Engineer: What is the starting design, and how does it sit on its target?

The target is a bacterial YgiT-type zinc finger domain-containing protein: MINGDPCEYCDGKLQYRRIRAQFHFKGGTIYIDHVPAWVCAKCGERYFDAPVYKKLEDIAQHSDRIKKTITFPLADYERAAL

The starting binder is a nanobody: QVKLEESGGGSVQAGGSLRLSCAASGHIGSIVGMGWFRQVPGKEREGVARIRTGDSRTWYADSVRDRFTISQDNAKNTVYLQMNSLKLEDTAIYYCTLREAAGGVDGSIVQVWGQGTQVTVSS

The predicted pose of the binder on its target:
């Protein structure tokens, strides 16, 4: 892909960016940072070349080797204040 | 894995025509579009033409507009590039590409590349 490629979903154009991807797989969810991607400037759709996406899958298959974590607050709907 | 197989490349004199074909096979997800890129050795790849699978909307690079026509046969997961009025500057390796919806990253598309087919235009 190159800058200026057409989006498949809108009339926007793709721009190269390094992004943080949230990758969902059978074993859970991980975040992968600095992923080379093309992102539609109008709708935000994300595009990966197949070798890049294959690397995301390989990282996910070995997710037990990932030591760095990020944390998120967890709320309980039933216990939320007024 | 999706596999793309290009055919129809070869040598032709300037002003001539060629028709490229690209068939997709293997574990194909939801195809959203197919198209063609080309590369002259030592230069960056450039987009040539694309077709959106759902409605056949097309896009062409300005350098090929009105000379090249992209079409599809969705029943065969195949795209065609009719190249007319060929010029010396059209000499390149032509790569078929396929875009499909990716399941691992929400709201994302994967582009798969073929191995390429040589087109050579001579005077």
């Amino acid at each position: 892909m190159i800058n200026g490629d057409p989006c498949e979903y809108c009339d926007g154009k793709l721009q190269y960016r390094r992004i943080r991807a949230q990758f969902h797989f059978k074993g859970g969810t991980i975040y992968i940072d600095h992923v080379p991607a093309w992102v539609c400037a109008k709708c935000g759709e994300r595009y990966f070349d197949a070798p890049v996406y294959k690397k995301l899958e390989d990282i996910a298959q070995h997710s037990d080797r990932i030591k760095k974590t990020i944390t998120f607050p967890l709320a309980d709907y039933e216990r939320a204040a007024l | 894995q999706v596999k793309l197989e290009e055919s129809g490349g070869g040598s032709v004199q300037a002003g001539g025509s060629l028709r490229l074909s690209c068939a997709a096979s293997g574990h194909i997800g939801s195809i959203v579009g197919m198209g063609w890129f080309r590369q002259v050795p030592g230069k960056e790849r450039e987009g040539v033409a694309r077709i959106r699978t759902g409605d056949s909307r097309t896009w062409y690079a300005d350098s090929v507009r009105d000379r090249f026509t992209i079409s599809q046969d969705n029943a065969k997961n195949t795209v065609y590039l009719q190249m007319n009025s060929l010029k010396l500057e059209d000499t390149a390796i032509y790569y078929c590409t396929l875009r499909e919806a990716a399941g691992g990253v929400d709201g994302s598309i994967v582009q798969v590349w073929g191995q390429g087919t040589q087109v050579t235009v001579s005077s």

Analyst: Every structure and outcome here is a computational prediction, unconfirmed by experiment. Numbering runs sequentially along each chain, without an antibody scheme. The binder's CDR3 pairs backbone to backbone with the target strand around Arg46 and Phe48, and reaches His24 and the helical Tyr53. Binder Arg50, Arg52 and Arg99 face an acidic target loop carrying Asp5, Pro6 and Glu8.

Engineer: What does mutating the binder's arginine 99 to isoleucine do in CDR3?

Analyst: It causes a large predicted loss. Arg99 forms salt bridges with target Asp5 and Glu8, hydrogen-bonds to the Pro6 backbone and rests against Tyr47. The mutant cannot be placed reliably, plausibly because isoleucine offers that acidic loop neither charge nor hydrogen bonds.

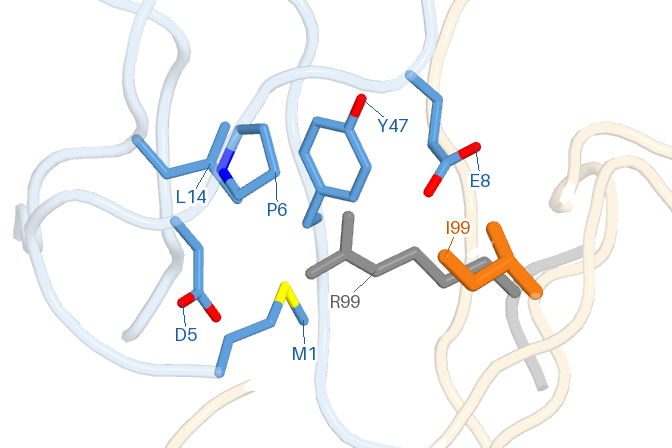
Arginine 99 to isoleucine near target Asp5, Pro6, Glu8 and Tyr47, with the old side chain gray, the new one orange and target residues blue. Dashes in these pictures mark polar contacts in a single prediction; the text goes by what most predictions agree on, which may be fewer bonds.

Engineer: And glycine 107 to glutamate, further along CDR3?

Analyst: That underperforms badly in silico. Gly107 pairs its backbone with target Arg46, while the mutant has no dependable pose. A side chain here may crowd the strand or disfavor a bend that glycine allows.

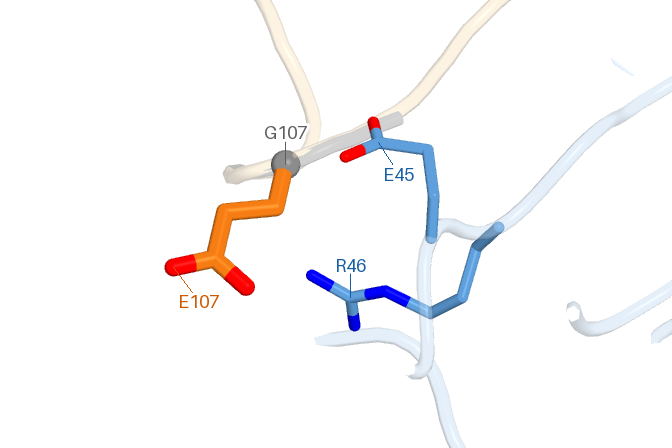
Glycine 107 to glutamate beside target Glu45 and Arg46.

Engineer: What about its neighbor, serine 108 to threonine?

Analyst: The result is a predicted loss. Ser108 lies against target Arg46 and Phe48, its backbone bonded to Glu45. Threonine's extra methyl may fit poorly there, though the mutant's placement is too uncertain to tell.

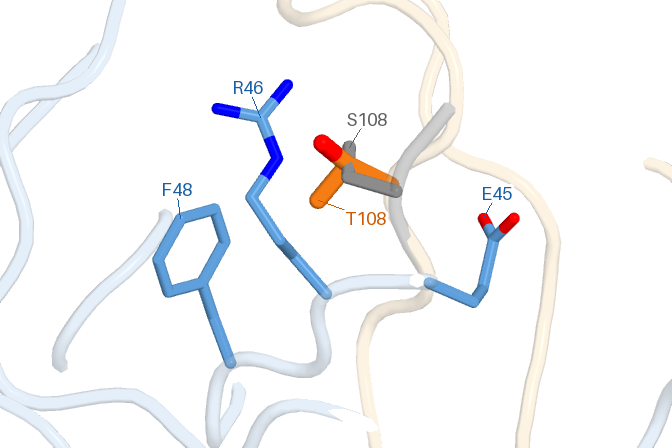
Serine 108 to threonine near target Glu45, Arg46 and Phe48.

Engineer: Suppose arginine 52 to glutamine in CDR2 comes with aspartate 106 to isoleucine in CDR3?

Analyst: The pair underperforms in silico. Arg52 hydrogen-bonds to the target's Glu8 backbone, and Asp106 to His24 and, through its own backbone, Arg46. Glutamine is shorter than arginine and isoleucine is nonpolar, so either could disrupt a bond. No trustworthy pose emerges, and their effects cannot be separated.

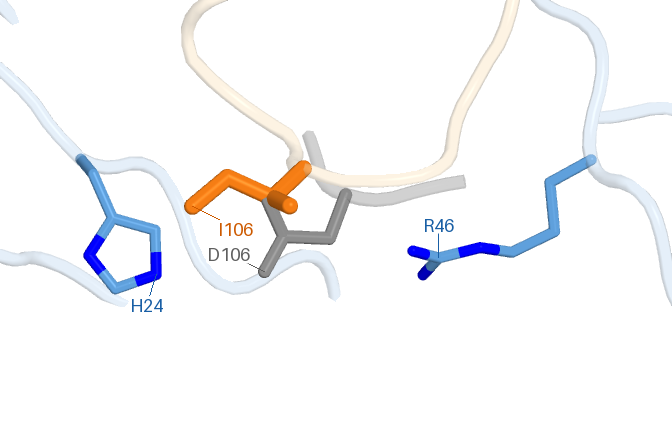
Aspartate 106 to isoleucine near target His24 and Arg46.

Engineer: How does glycine 104 to serine fare in CDR3?

Analyst: It brings a predicted gain and becomes the parent sequence. Glycine's backbone bonds to target His24 and Tyr53 persist, while serine adds contact with Phe23 and a hydroxyl bond to the His24 backbone. That extra anchoring probably steadies the loop.

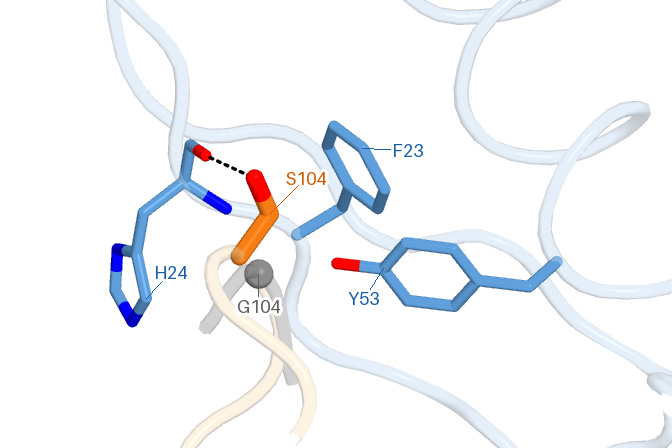
Glycine 104 to serine beside target Phe23, His24 and Tyr53.

Engineer: What of arginine 99 to lysine with glycine 103 to aspartate, both in CDR3?

Analyst: Together they give a large predicted loss. In the parent sequence, Arg99 engages target Pro6, Glu8 and Tyr47, and the Gly103 backbone bonds to Tyr53. The mutant finds no convincing placement. Lysine keeps the charge but lacks arginine's broad hydrogen-bonding group, and aspartate restricts the backbone, so either may be responsible.

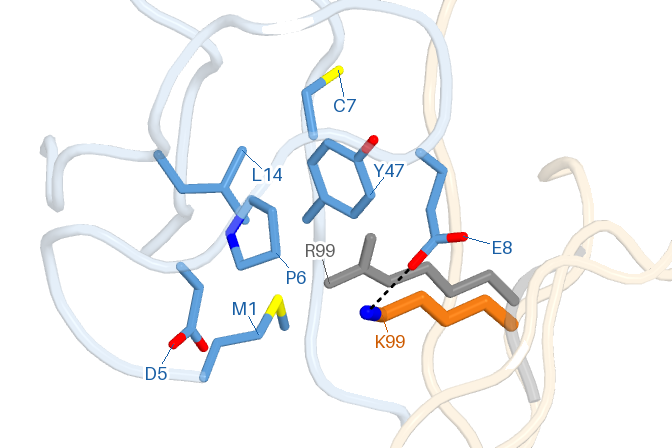
Arginine 99 to lysine near target Asp5, Pro6, Glu8 and Tyr47.

Engineer: What happens with arginine 52 to glutamate?

Analyst: This mutant falls far below the parent sequence in silico, and its position on the target is unresolved. Glutamate cannot donate arginine's hydrogen bond to the target's Glu8 backbone, and the acidic loop probably repels it.

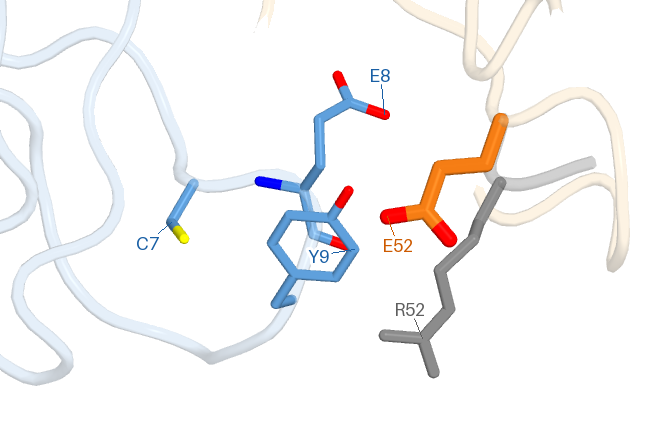
Arginine 52 to glutamate near target Cys7, Glu8 and Tyr9.

Engineer: And serine 104 to glutamate?

Analyst: The prediction is essentially unchanged, so serine stays. Glutamate keeps the backbone bonds and adds packing with target His24 and Tyr53 and a side-chain bond to Tyr53, which binder Val105 now contacts too. However, serine's hydroxyl bond goes, and the new charge sits near target Glu57. These effects may cancel.

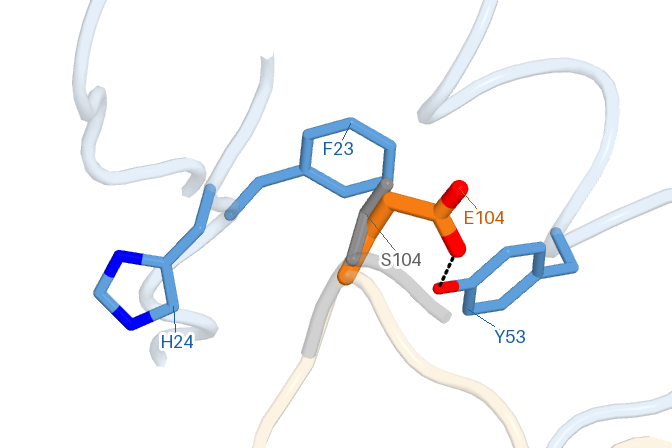
Serine 104 to glutamate beside target Phe23, His24 and Tyr53.

Engineer: In CDR1, what does glycine 33 to arginine do?

Analyst: It underperforms by a wide margin in silico. Gly33 only grazes target Glu8, and the mutant yields no reliable complex. Although the charges are complementary, arginine may be too bulky for a spot already surrounded by binder arginines.

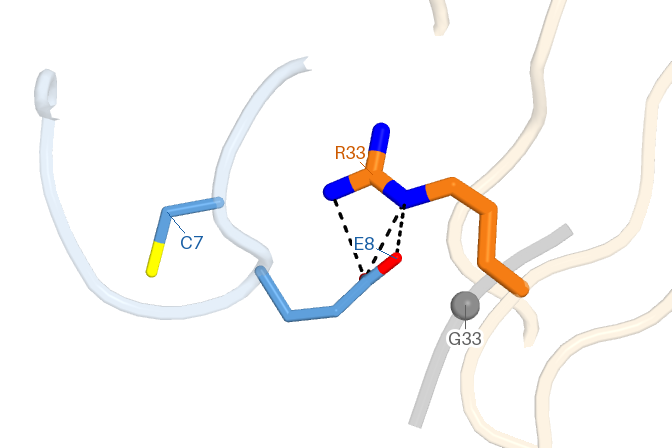
Glycine 33 to arginine near target Cys7 and Glu8.

Engineer: How about glutamine 111 to tryptophan, late in CDR3?

Analyst: The predicted loss is large. Gln111 leans on target Met1 and pairs its backbone with Phe48 and Ala50. A big rigid ring could disturb that pairing, but there is no credible pose to confirm it.

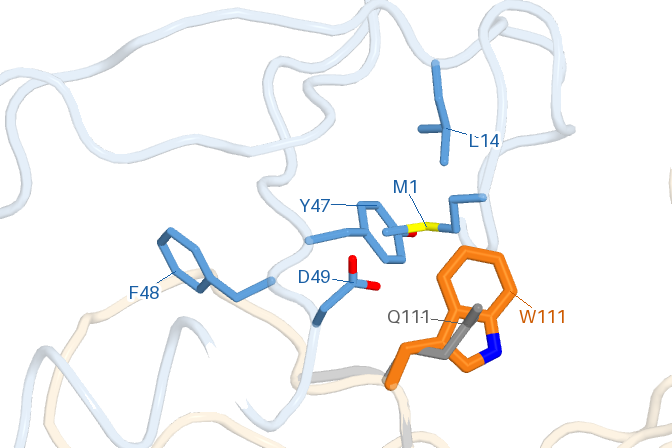
Glutamine 111 to tryptophan near target Met1, Phe48 and Asp49.

Engineer: And serine 108 to glutamate?

Analyst: It underperforms heavily in silico. Glutamate keeps serine's contact with target Phe48, reaches Tyr53 and makes a backbone bond to Glu45. Elsewhere, binder Arg52 loses its bond to the Glu8 backbone and Val105 leaves Phe48. As with threonine, a larger residue may unsettle the fit, though the contacts hardly explain so large a drop.

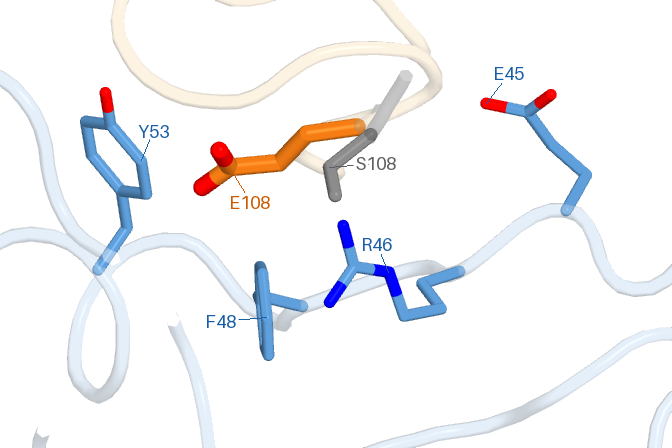
Serine 108 to glutamate near target Glu45, Arg46, Phe48 and Tyr53.

Engineer: What does arginine 99 to asparagine give?

Analyst: A large predicted loss, with no settled pose. Asparagine is polar but short and neutral, so it cannot replace the salt bridge to target Glu8 and probably falls short of Pro6 and Tyr47. The position seems to need arginine's reach and charged head together.

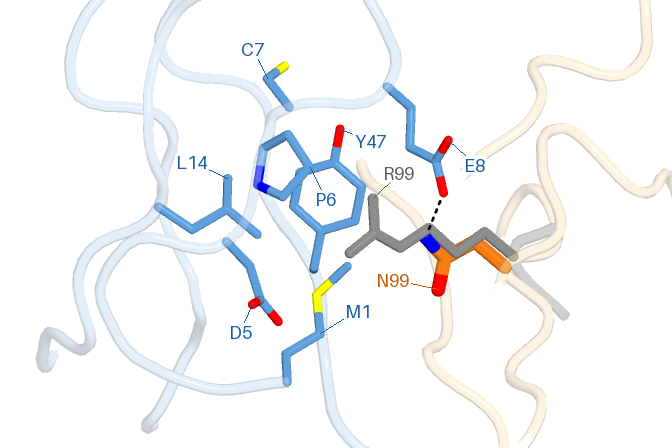
Arginine 99 to asparagine near target Pro6, Glu8 and Tyr47.

Engineer: What about valine 112 to proline, at the end of CDR3?

Analyst: That mutant does far worse in silico and cannot be positioned with confidence. Val112 only brushes target Ala50, so lost contact explains little. Proline more likely distorts the backbone next to binder Gln111, which pairs with the target.

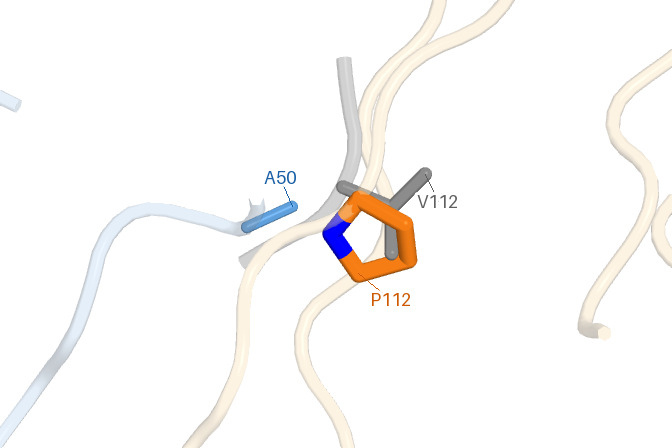
Valine 112 to proline near target Ala50.

Engineer: And glycine 33 to serine?

Analyst: It outperforms the parent sequence in silico and is carried forward. Where glycine hardly met target Glu8, serine hydrogen-bonds to it. Binder Arg50 loses its salt bridge to Glu8, and Arg99 its bond to the Pro6 backbone, yet the balance is favorable. A small donor apparently fits where arginine does not.

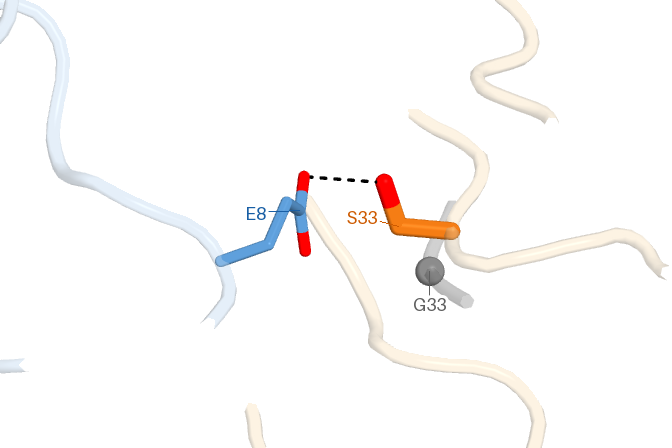
Glycine 33 to serine beside target Glu8.

Engineer: How does serine 104 to threonine compare?

Analyst: It shows a predicted loss. Threonine retains the backbone pairing with target His24, touches Phe23 and His24, and bonds to Tyr53 through its side chain. But the hydroxyl bond to the His24 backbone and its own backbone bond to Tyr53 are gone. Branching may turn the residue away from serine's arrangement.

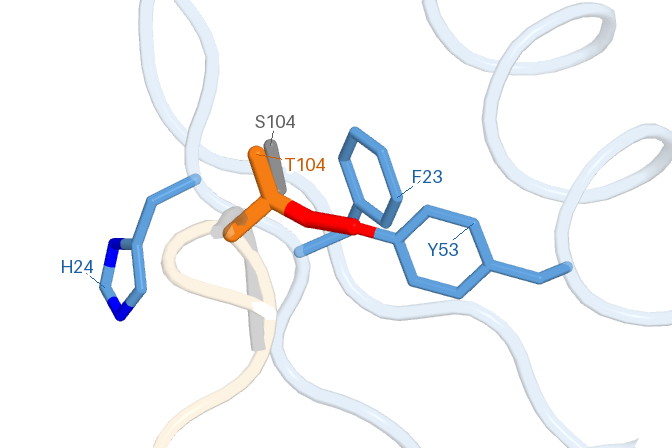
Serine 104 to threonine beside target Phe23, His24 and Tyr53.

Engineer: What about glycine 103 to glutamate with isoleucine 109 to valine, both in CDR3?

Analyst: The pair delivers a predicted gain, and both enter the parent sequence. Position 103 only skims target Tyr53, before and after. Val109 keeps isoleucine's packing against Tyr9 and Tyr47 and its backbone pairing with Arg46 and Phe48, while dropping contact with Glu45. The contacts do not explain the improvement, and neither mutation can be credited alone.

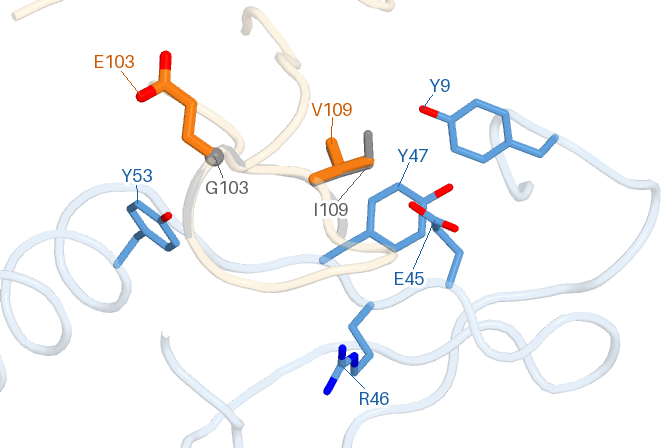
Isoleucine 109 to valine and glycine 103 to glutamate near target Tyr9, Glu45, Arg46, Tyr47 and Tyr53.

Engineer: And glutamine 111 to glycine?

Analyst: It underperforms in silico. Backbone pairing with target Phe48 and Ala50 survives, but the contact with Met1 goes. In the binder framework, Phe37 shifts from Met1 to Ile2, and Trp113 loses its bond to Asp49. Glutamine's side chain probably helps hold this corner together.

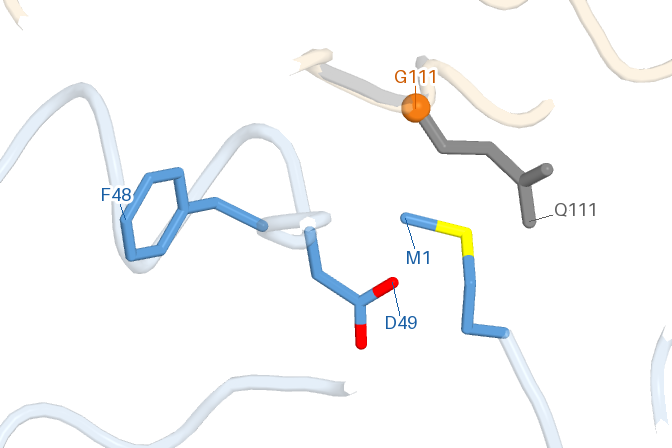
Glutamine 111 to glycine near target Met1, Phe48 and Asp49.

Engineer: Which design is best overall?

Analyst: The one combining glycine 33 to serine, glycine 103 to glutamate, glycine 104 to serine and isoleucine 109 to valine. It far outperforms the start in silico, with a confidently predicted interface.

Its sequence is: QVKLEESGGGSVQAGGSLRLSCAASGHIGSIVSMGWFRQVPGKEREGVARIRTGDSRTWYADSVRDRFTISQDNAKNTVYLQMNSLKLEDTAIYYCTLREAAESVDGSVVQVWGQGTQVTVSS

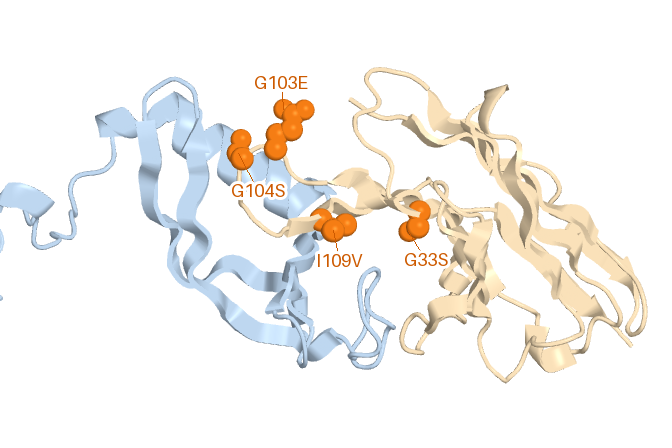
The whole final complex, with the target pale blue, the binder pale orange and side chains that differ from the start as orange spheres.

Engineer: So what does this target want from a binder?

Analyst: At the target's acidic loop, the predictions favor binder Arg99 against Asp5 and Glu8, Arg52 at the Glu8 backbone, and a small hydrogen-bond donor, serine, at 33. Along the target strand, they favor intact backbone pairing through binder positions 107, 109 and 111, with glycine at 107, serine at 108 and a medium-sized side chain such as glutamine at 111. Binder valines 105, 109 and 110 cover the target's aromatic residues, and Val109 is favored in company with Glu103. Serine at 104 suits target Phe23 and His24, with glutamate about equal.

The predictions argue against replacing Arg99, reversing the charge at 52, enlarging 107 or 108, and putting bulky residues at 33 or 111. They also disfavor threonine at 104, glycine at 111 and proline at 112.